Researcher: The target is a DUF3617 domain-containing protein from Paracoccaceae: MIARAGLAMALMSGAAIAQTVQPSDFNGDWTAGDPSACVLFRDSENFAMRIENGVMQGLESSCDMRDPVPVRGMGALLFDMSCGGEGETWTYRALFMQDGPDHLILVQDGLAQTLSRCLNTQPSGAGTPSK
The starting antibody Fv is: VH: QVQLKESGPGLVAPSQSLSITCTVSGFLIFNLRLHWVRQPPGKGLEWLGVILSHGKKKYNSALMSRVSISKDNSKSQVFLKMKSLQTDDTAMYYCARVRGSRETDDYTITYWGQGTSVTVSS VL: QAVVTQESALTTSPGETVTLTCRSSTGAITTSNHANWVQEKPDHLFTGLIGGSGTRLPGVPARFSGSLIGDKAALTITGAQTEDEAIYFCALITGKRIVFGGGTKLTVL

A model of the two together, with the target as the first chain:
Amino acid sequence: MIARAGLAMALMSGAAIAQTVQPSDFNGDWTAGDPSACVLFRDSENFAMRIENGVMQGLESSCDMRDPVPVRGMGALLFDMSCGGEGETWTYRALFMQDGPDHLILVQDGLAQTLSRCLNTQPSGAGTPSK
Amino acid sequence: QVQLKESGPGLVAPSQSLSITCTVSGFLIFNLRLHWVRQPPGKGLEWLGVILSHGKKKYNSALMSRVSISKDNSKSQVFLKMKSLQTDDTAMYYCARVRGSRETDDYTITYWGQGTSVTVSS
Amino acid sequence: QAVVTQESALTTSPGETVTLTCRSSTGAITTSNHANWVQEKPDHLFTGLIGGSGTRLPGVPARFSGSLIGDKAALTITGAQTEDEAIYFCALITGKRIVFGGGTKLTVL
């Protein structure tokens, strides 16, 4: 057993061991825009992706986040993304990494991008991503 | 704000190849879907093709043997390539963004580039 | 395959209401065709006016409206202005493909 397990003493986290990030730690609405002005399902500079219950919903896609693999010491999980949208299906590999409680680093297709957790998300009447 | 800007070679000789770049700013680049459209002088608009967010492409069937669309997410760029140019390929070339929404059954051309002029002449 | 047909030219006067139409060779235009209207101004400047649900895009003056009338899509300009002199294209969008109409040259005299 990793010593210090479960000891709510925060402090415990500093040592490490290790609490592994869980898929649910990425739940939330995430934008590359202004986190105070997030919108779902609208083509906007403040567009937000929603992660909830192992599904990432984008503007025109929905992806199941499958088979998480921890990356030791990085606060990160790798996922096999299984996606549908725009009348197609596809898969890719992605890394999701915490950068504090309100920032997410997403790496896919040779690109890393920092996203901010939305403070407020307005629902759009315009619809949901296509499958 | 989302902006689309095309850049291309201007003048190209017949039988040569064309490469045009559309640079995108003000948008989440992992979700790039862009269309290519051209307008020959004094004529209407002709759709050339689309690259979808995940990289799949669809082309105008009359041109599909000569047209290739690709993208580079790290540079926020989408590329149009055409081979075997002829004088009737002279046109203004545009990239355009179409927003799709299955829930509202609404597809909307939301942004247009300014266009780049290509002349095919010897 | 589909041929999208528009009036080649229309003339109107400031303050008048004018309607441009768009017709498909494959049948009636419905909401599933996502008819768009786009304005072309000098020098080859394209601006969207009406989206596939028939609503104005942001910043488009209220005098522009889109509708389905009978078998056609329609763009109505209520109270035309001299700056509305332009070429107007209808675009039908089916899935991942766009089919443009031939464009209507609107002259405002």
How does it sit?

Modeller: The structures are computed, so every effect on binding is a prediction, not a measurement. H: and L: mark the heavy and light chains, each numbered sequentially; unprefixed residues are the target's.

In CDR-H1, H:Leu28 rests on Ala32 and Phe47, and H:Phe30 on Leu106, Gln108, Leu111 and Gln113. H:Arg33, H:Lys56 and H:Arg97 form salt bridges with Glu60, Glu88 and Asp43, respectively. H:His54 lies against Glu88 and Trp90, while H:Ser53 and L:Lys96 hydrogen-bond to Glu86.

Researcher: What do H:Leu28Phe, H:Arg99Ile and H:Arg102Glu do together?

Modeller: The mutant scores level with the parent, which stays. H:Phe28 keeps Phe47 and trades Ala32 for Met49, Gln113 and Leu115. In CDR-H3, H:Ile99 still meets Asp43 and H:Glu102 only grazes Glu86. H:Gly100 loses its backbone hydrogen bond to Glu60, perhaps offsetting the extra packing.

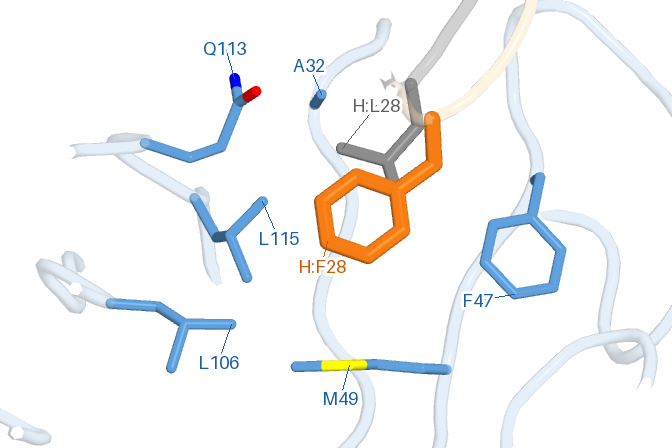
H:Leu28Phe near Phe47, Met49 and Leu115, with the old side chain gray, the new one orange and target residues blue. Each close-up shows one of several predicted models, with close polar atoms joined by dashes; some don't hold up in repeat predictions, and the text doesn't count them.

Researcher: And H:Phe27Gly?

Modeller: Predicted binding is essentially unchanged, and the substitution is dropped. This CDR-H1 ring only brushes Asp43 and Ser44, so removing it may cost little, although the H:Arg33 salt bridge also goes.

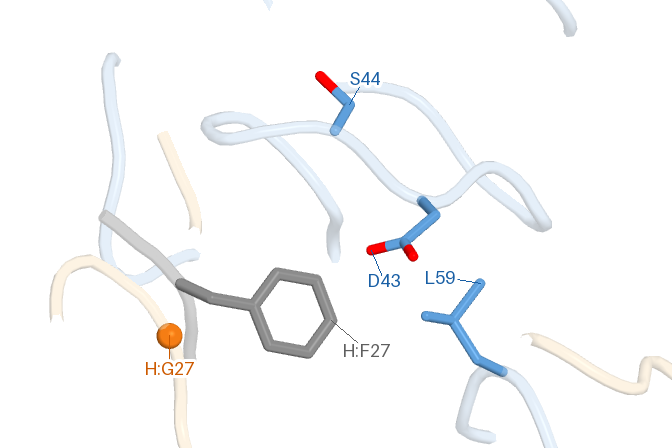
H:Phe27Gly beside Asp43, Ser44 and Leu59.

Researcher: What about H:Phe30Val, H:His54Leu and H:Arg97His?

Modeller: That is a large predicted loss, with no reliable pose. The parent's ring packing at Leu111 and Trp90 and its salt bridge to Asp43 are all put at risk, so no single substitution can be blamed.

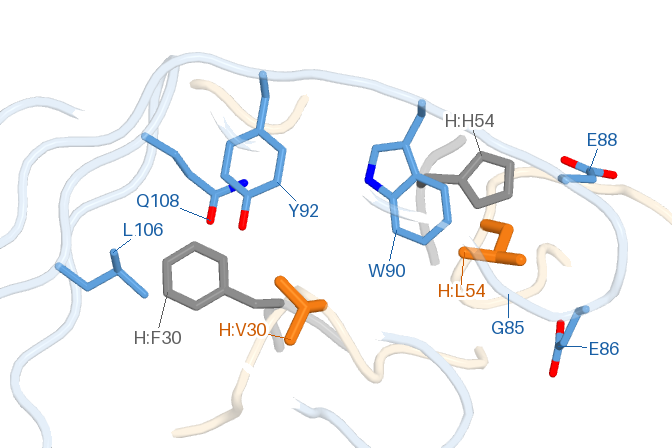
H:Phe30Val and H:His54Leu with Glu88, Trp90, Leu106 and Gln108.

Researcher: How does H:Asn31Tyr fare?

Modeller: It scores far above the parent and replaces it. The asparagine in CDR-H1 hardly reaches Phe47, whereas tyrosine packs against Met49 and Leu59 and hydrogen-bonds to Gln108 and Gln113. A ring with a polar tip seems to suit this hydrophobic patch edged with amides. The pose shifts, settling H:Phe27 onto Ser44, Phe47 and Leu59 but breaking the H:Arg33 salt bridge.

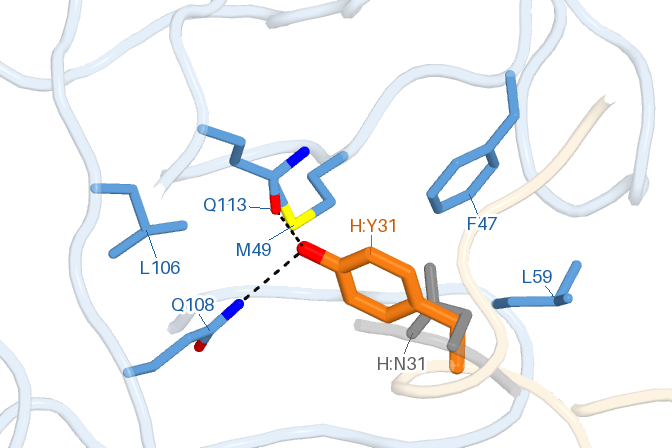
H:Asn31Tyr among Met49, Leu59, Gln108 and Gln113.

Researcher: What does H:Gly100Ser do?

Modeller: It makes no appreciable predicted difference and is not kept. The backbone bond to Glu60 survives, and the serine's added contact with Glu60 and Glu86 apparently contributes little.

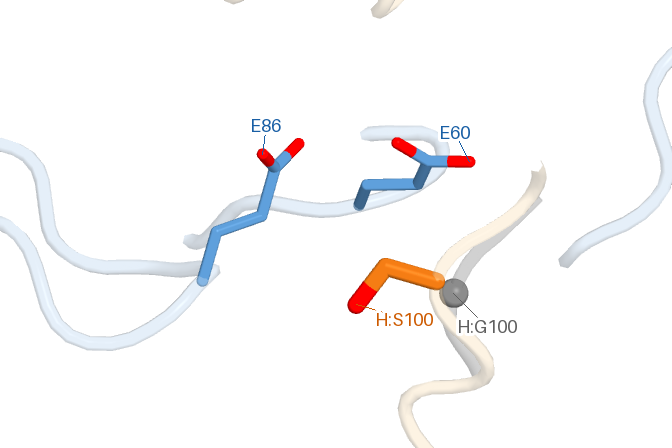
H:Gly100Ser next to Glu60 and Glu86.

Researcher: And H:Leu32Ala, H:Arg102Trp and L:Lys96Asn?

Modeller: This mutant underperforms in silico. H:Leu32 and its replacement both make only marginal contact. H:Trp102 gives up the arginine's packing on Phe41 and Leu59 and reaches Ser61 and Ser62. In CDR-L3, L:Asn96 exchanges a salt bridge with Glu88 for a hydrogen bond to the Glu86 backbone. H:Phe27 also leaves Ser44 and Leu59. Lost packing may outweigh new salt bridges from H:Arg33 and H:Lys58.

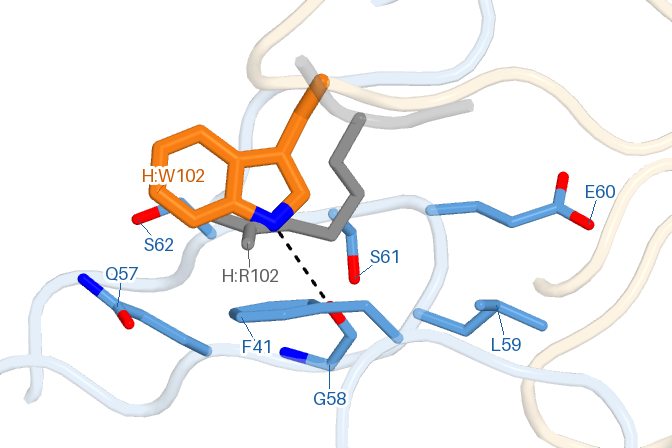
H:Arg102Trp with Phe41, Gln57, Leu59, Glu60 and Ser61.

Researcher: What happens with H:Tyr111Met?

Modeller: It is predicted to impair binding. Either side chain merely skims Asp43, so the effect is probably indirect: this CDR-H3 residue may support the loop arrangement, since H:Ser53 loses both hydrogen bonds to Glu86.

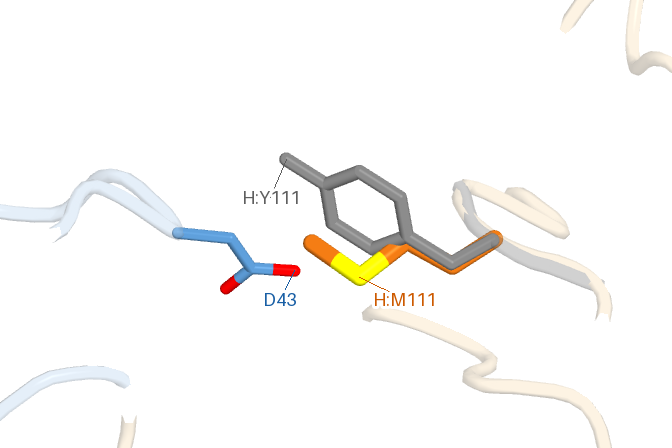
H:Tyr111Met near Asp43.

Researcher: And H:Phe30Ile?

Modeller: The mutant scores below the parent. Phenylalanine spans Tyr92, Gln108 and Leu111, but the shorter isoleucine reaches only Leu111, and H:Tyr31 loses its bond to Gln108. Reach appears to matter in this pose.

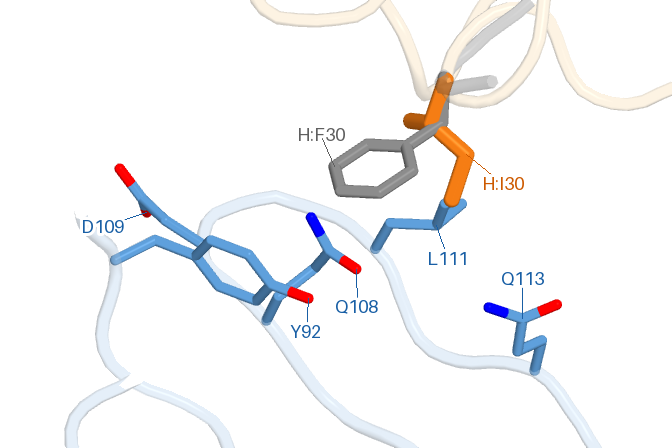
H:Phe30Ile facing Tyr92, Gln108 and Leu111.

Researcher: What about H:His54Lys with H:Arg102Tyr?

Modeller: The pair is less likely to bind, by the model. In CDR-H2, H:Lys54 keeps Trp90 but leaves Glu88, despite its complementary charge. H:Tyr102 retains none of the arginine's contacts with Phe41, Gln57, Leu59 and Glu60. Either loss could be responsible.

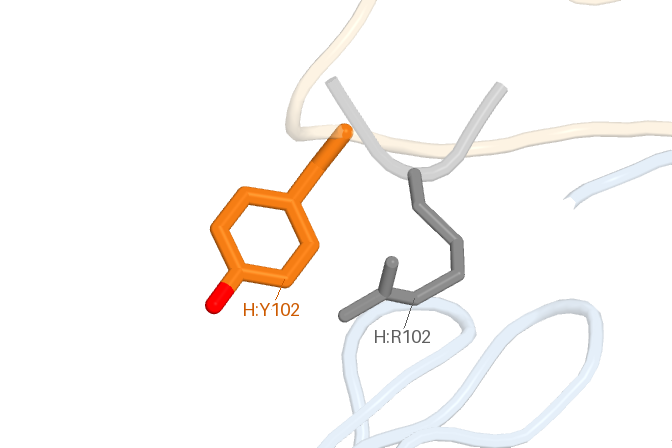
H:Arg102Tyr, with the old binder laid onto the new pose and no target residue close enough to draw.

Researcher: How does H:Ser53Asp do?

Modeller: It scores far below the parent, and no dependable pose emerges. This CDR-H2 serine hydrogen-bonds to Glu86 through both backbone and side chain. Aspartate would replace a hydroxyl donor with a negative charge beside that glutamate, so repulsion is the likely cause.

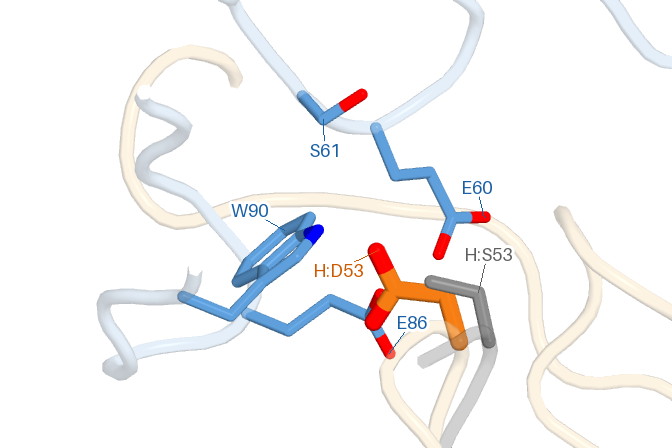
H:Ser53Asp laid onto the parent's pose, near Glu60, Glu86 and Trp90.

Researcher: And L:Gly95Asp with L:Lys96Asn?

Modeller: These give a predicted gain, and the mutant becomes the parent. L:Asn96 again swaps the Glu88 salt bridge for the Glu86 backbone. H:Arg33 regains Glu60 and packs against Glu86, to which H:His54 now hydrogen-bonds. That network may explain the gain. The glycine had no steady contact, and L:Asp95 sits near the like-charged Glu88, so its own contacts suggest no benefit.

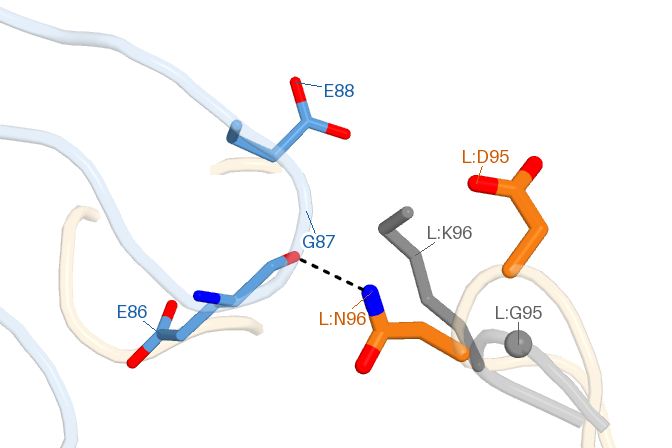
L:Gly95Asp and L:Lys96Asn beside Glu86, Gly87 and Glu88.

Researcher: What do H:Gly100Ser and H:Arg102Trp do on this parent?

Modeller: They bring a predicted loss. H:Ser100 adds a second hydrogen bond to Glu60. H:Arg102, which here lies on Gly84 and Gly85, gives way to a tryptophan against Gln57 and the target's C-terminal tail. H:His54 loses its bond to Glu86.

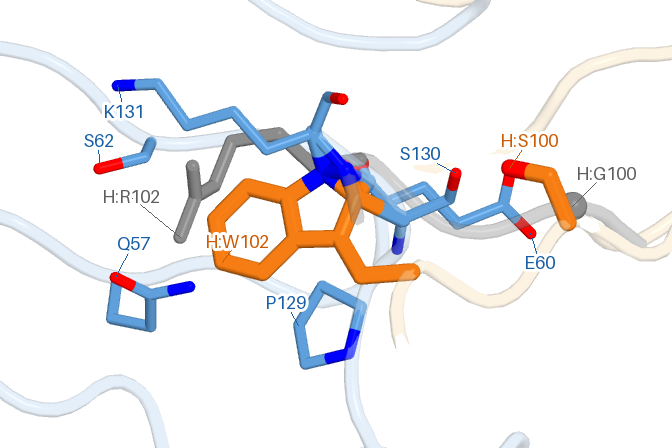
H:Gly100Ser and H:Arg102Trp with Gln57, Glu60 and Pro129 to Lys131, the old binder laid onto the new pose.

Researcher: And H:Gly100Ser alone?

Modeller: It also underperforms in silico, so the tryptophan isn't needed for a loss. The extra bond to Glu60 appears again, and Glu86 gains a salt bridge with H:Arg33 while losing its bond to H:His54. Serine made no difference on the previous parent, so it may disturb this newer network specifically.

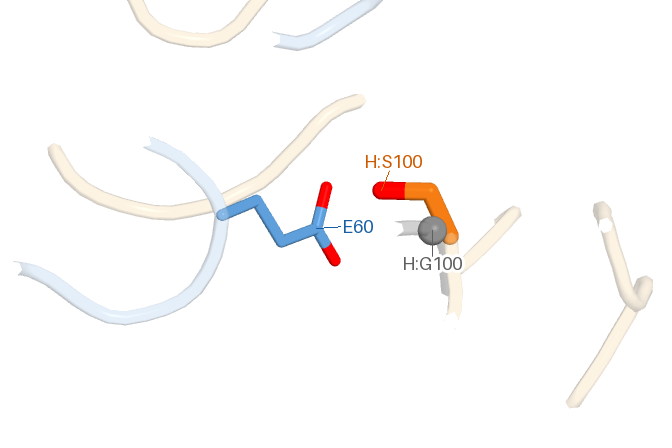
H:Gly100Ser against Glu60.

Researcher: What about H:Phe30Ile, H:Arg99Tyr and L:Thr55Ile?

Modeller: The combination is predicted to improve binding and is carried forward. H:Arg99 scarcely meets Glu60, while tyrosine covers Asp43, Leu59 and Glu60. H:Ile30 holds both Gln108 and Leu111 this time, losing Asp109. CDR-L2 position 55 has no steady contact before or after. H:Phe27 gains Glu45 and H:Glu103 bonds to the Gly125 backbone. The H:His54 bond to Glu86 goes, so it is evidently dispensable here. The tyrosine is a plausible contributor, but this mutant doesn't isolate it.

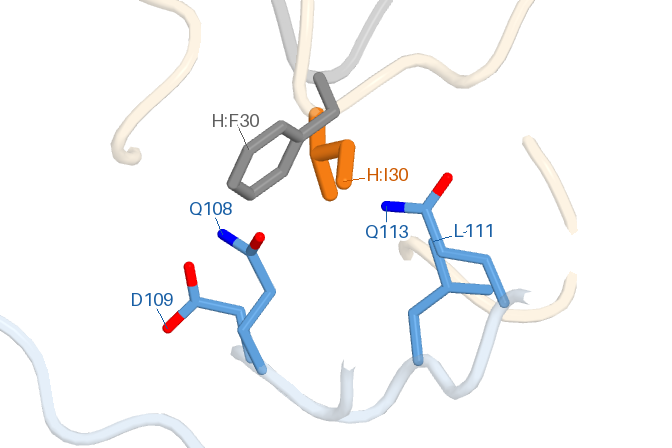
H:Phe30Ile with Gln108, Asp109, Leu111 and Gln113.

Researcher: And H:Tyr99Leu?

Modeller: That is predicted to impair binding. Leucine retains only Glu60, and the new contacts of H:Phe27 and H:Glu103 disappear. This suggests the position benefits from the ring's breadth, beyond simple hydrophobicity.

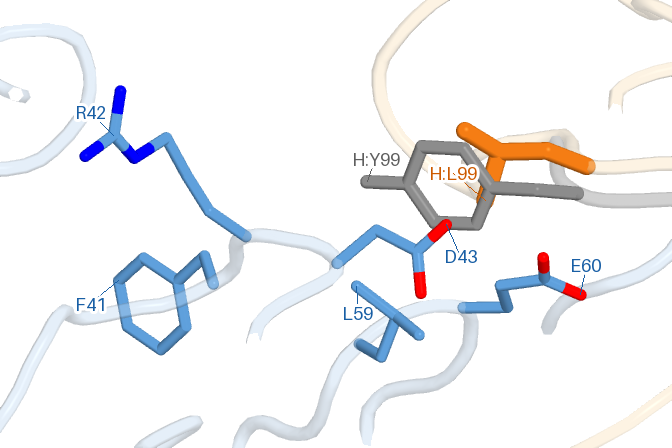
H:Tyr99Leu with Asp43, Leu59 and Glu60.

Researcher: How do H:Phe27Leu, H:Tyr31Leu and H:Arg102Ser fare?

Modeller: The mutant scores below the parent. H:Leu27 slips off Glu45, Phe47 and Leu59, touching just Asp43 and Ser44. H:Leu31 keeps Phe47 but loses Met49 and the Gln113 hydrogen bond. H:Ser102 loses Phe41, Leu59, Glu60 and a bond to the Gly58 backbone. All three shrink, so their shares can't be separated.

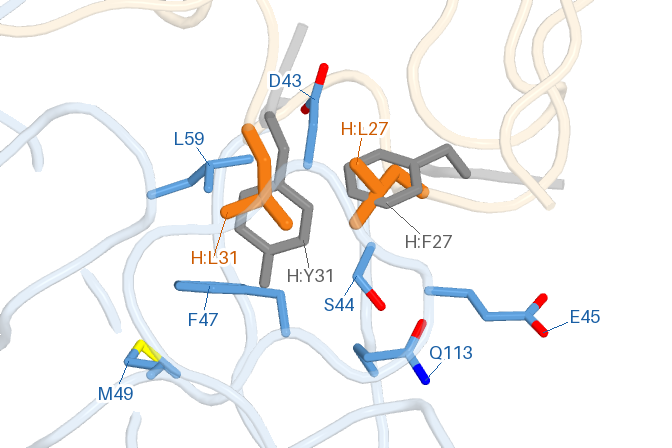
H:Phe27Leu and H:Tyr31Leu with Ser44, Phe47, Met49, Leu59 and Gln113.

Researcher: Which design comes out best overall?

Modeller: The one carrying H:Phe30Ile, H:Asn31Tyr, H:Arg99Tyr, L:Thr55Ile, L:Gly95Asp and L:Lys96Asn. It scores far above the start, with a confidently predicted interface: VH: QVQLKESGPGLVAPSQSLSITCTVSGFLIIYLRLHWVRQPPGKGLEWLGVILSHGKKKYNSALMSRVSISKDNSKSQVFLKMKSLQTDDTAMYYCARVYGSRETDDYTITYWGQGTSVTVSS VL: QAVVTQESALTTSPGETVTLTCRSSTGAITTSNHANWVQEKPDHLFTGLIGGSGIRLPGVPARFSGSLIGDKAALTITGAQTEDEAIYFCALITDNRIVFGGGTKLTVL

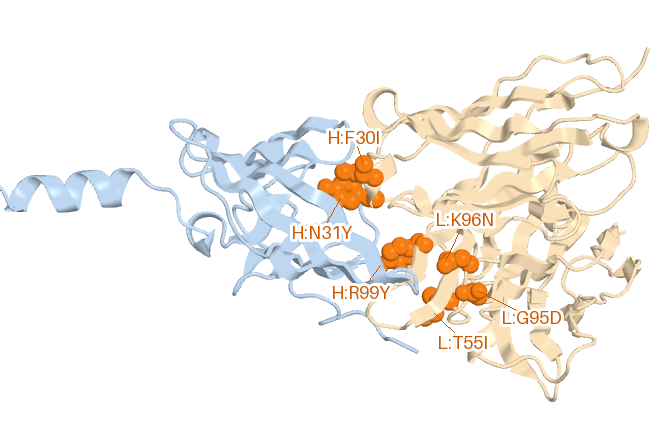
The final complex, target pale blue and binder pale orange, with side chains that differ from the start as orange spheres.

Researcher: So what does this target want from a binder?

Modeller: The predictions favor aromatic rings over the patch around Phe47, Met49 and Leu59. H:Tyr31, whose hydroxyl can reach the neighboring glutamines, has the clearest support, followed by H:Tyr99; H:Phe27 joins them in the final pose. H:Leu28 and H:Ile30 cover Leu111 with hydrophobic side chains, though isoleucine underperforms when introduced alone.

Around the acidic loops, they favor positive charges and hydrogen-bond donors: H:Arg97 at Asp43, H:Arg33 and H:Arg102 at Glu60, H:Lys56 and H:Lys58 at Glu88, and H:Ser53 and L:Asn96 at Glu86. H:His54 supplies a ring against Trp90.

Above all, they argue against aspartate at H:53 and against changing H:30, H:54 and H:97 together to valine, leucine and histidine. They also disfavor leucine at H:99, methionine at H:111 and serine in place of H:Gly100 in the later design. A substitution's predicted worth depends on the parent it is made in.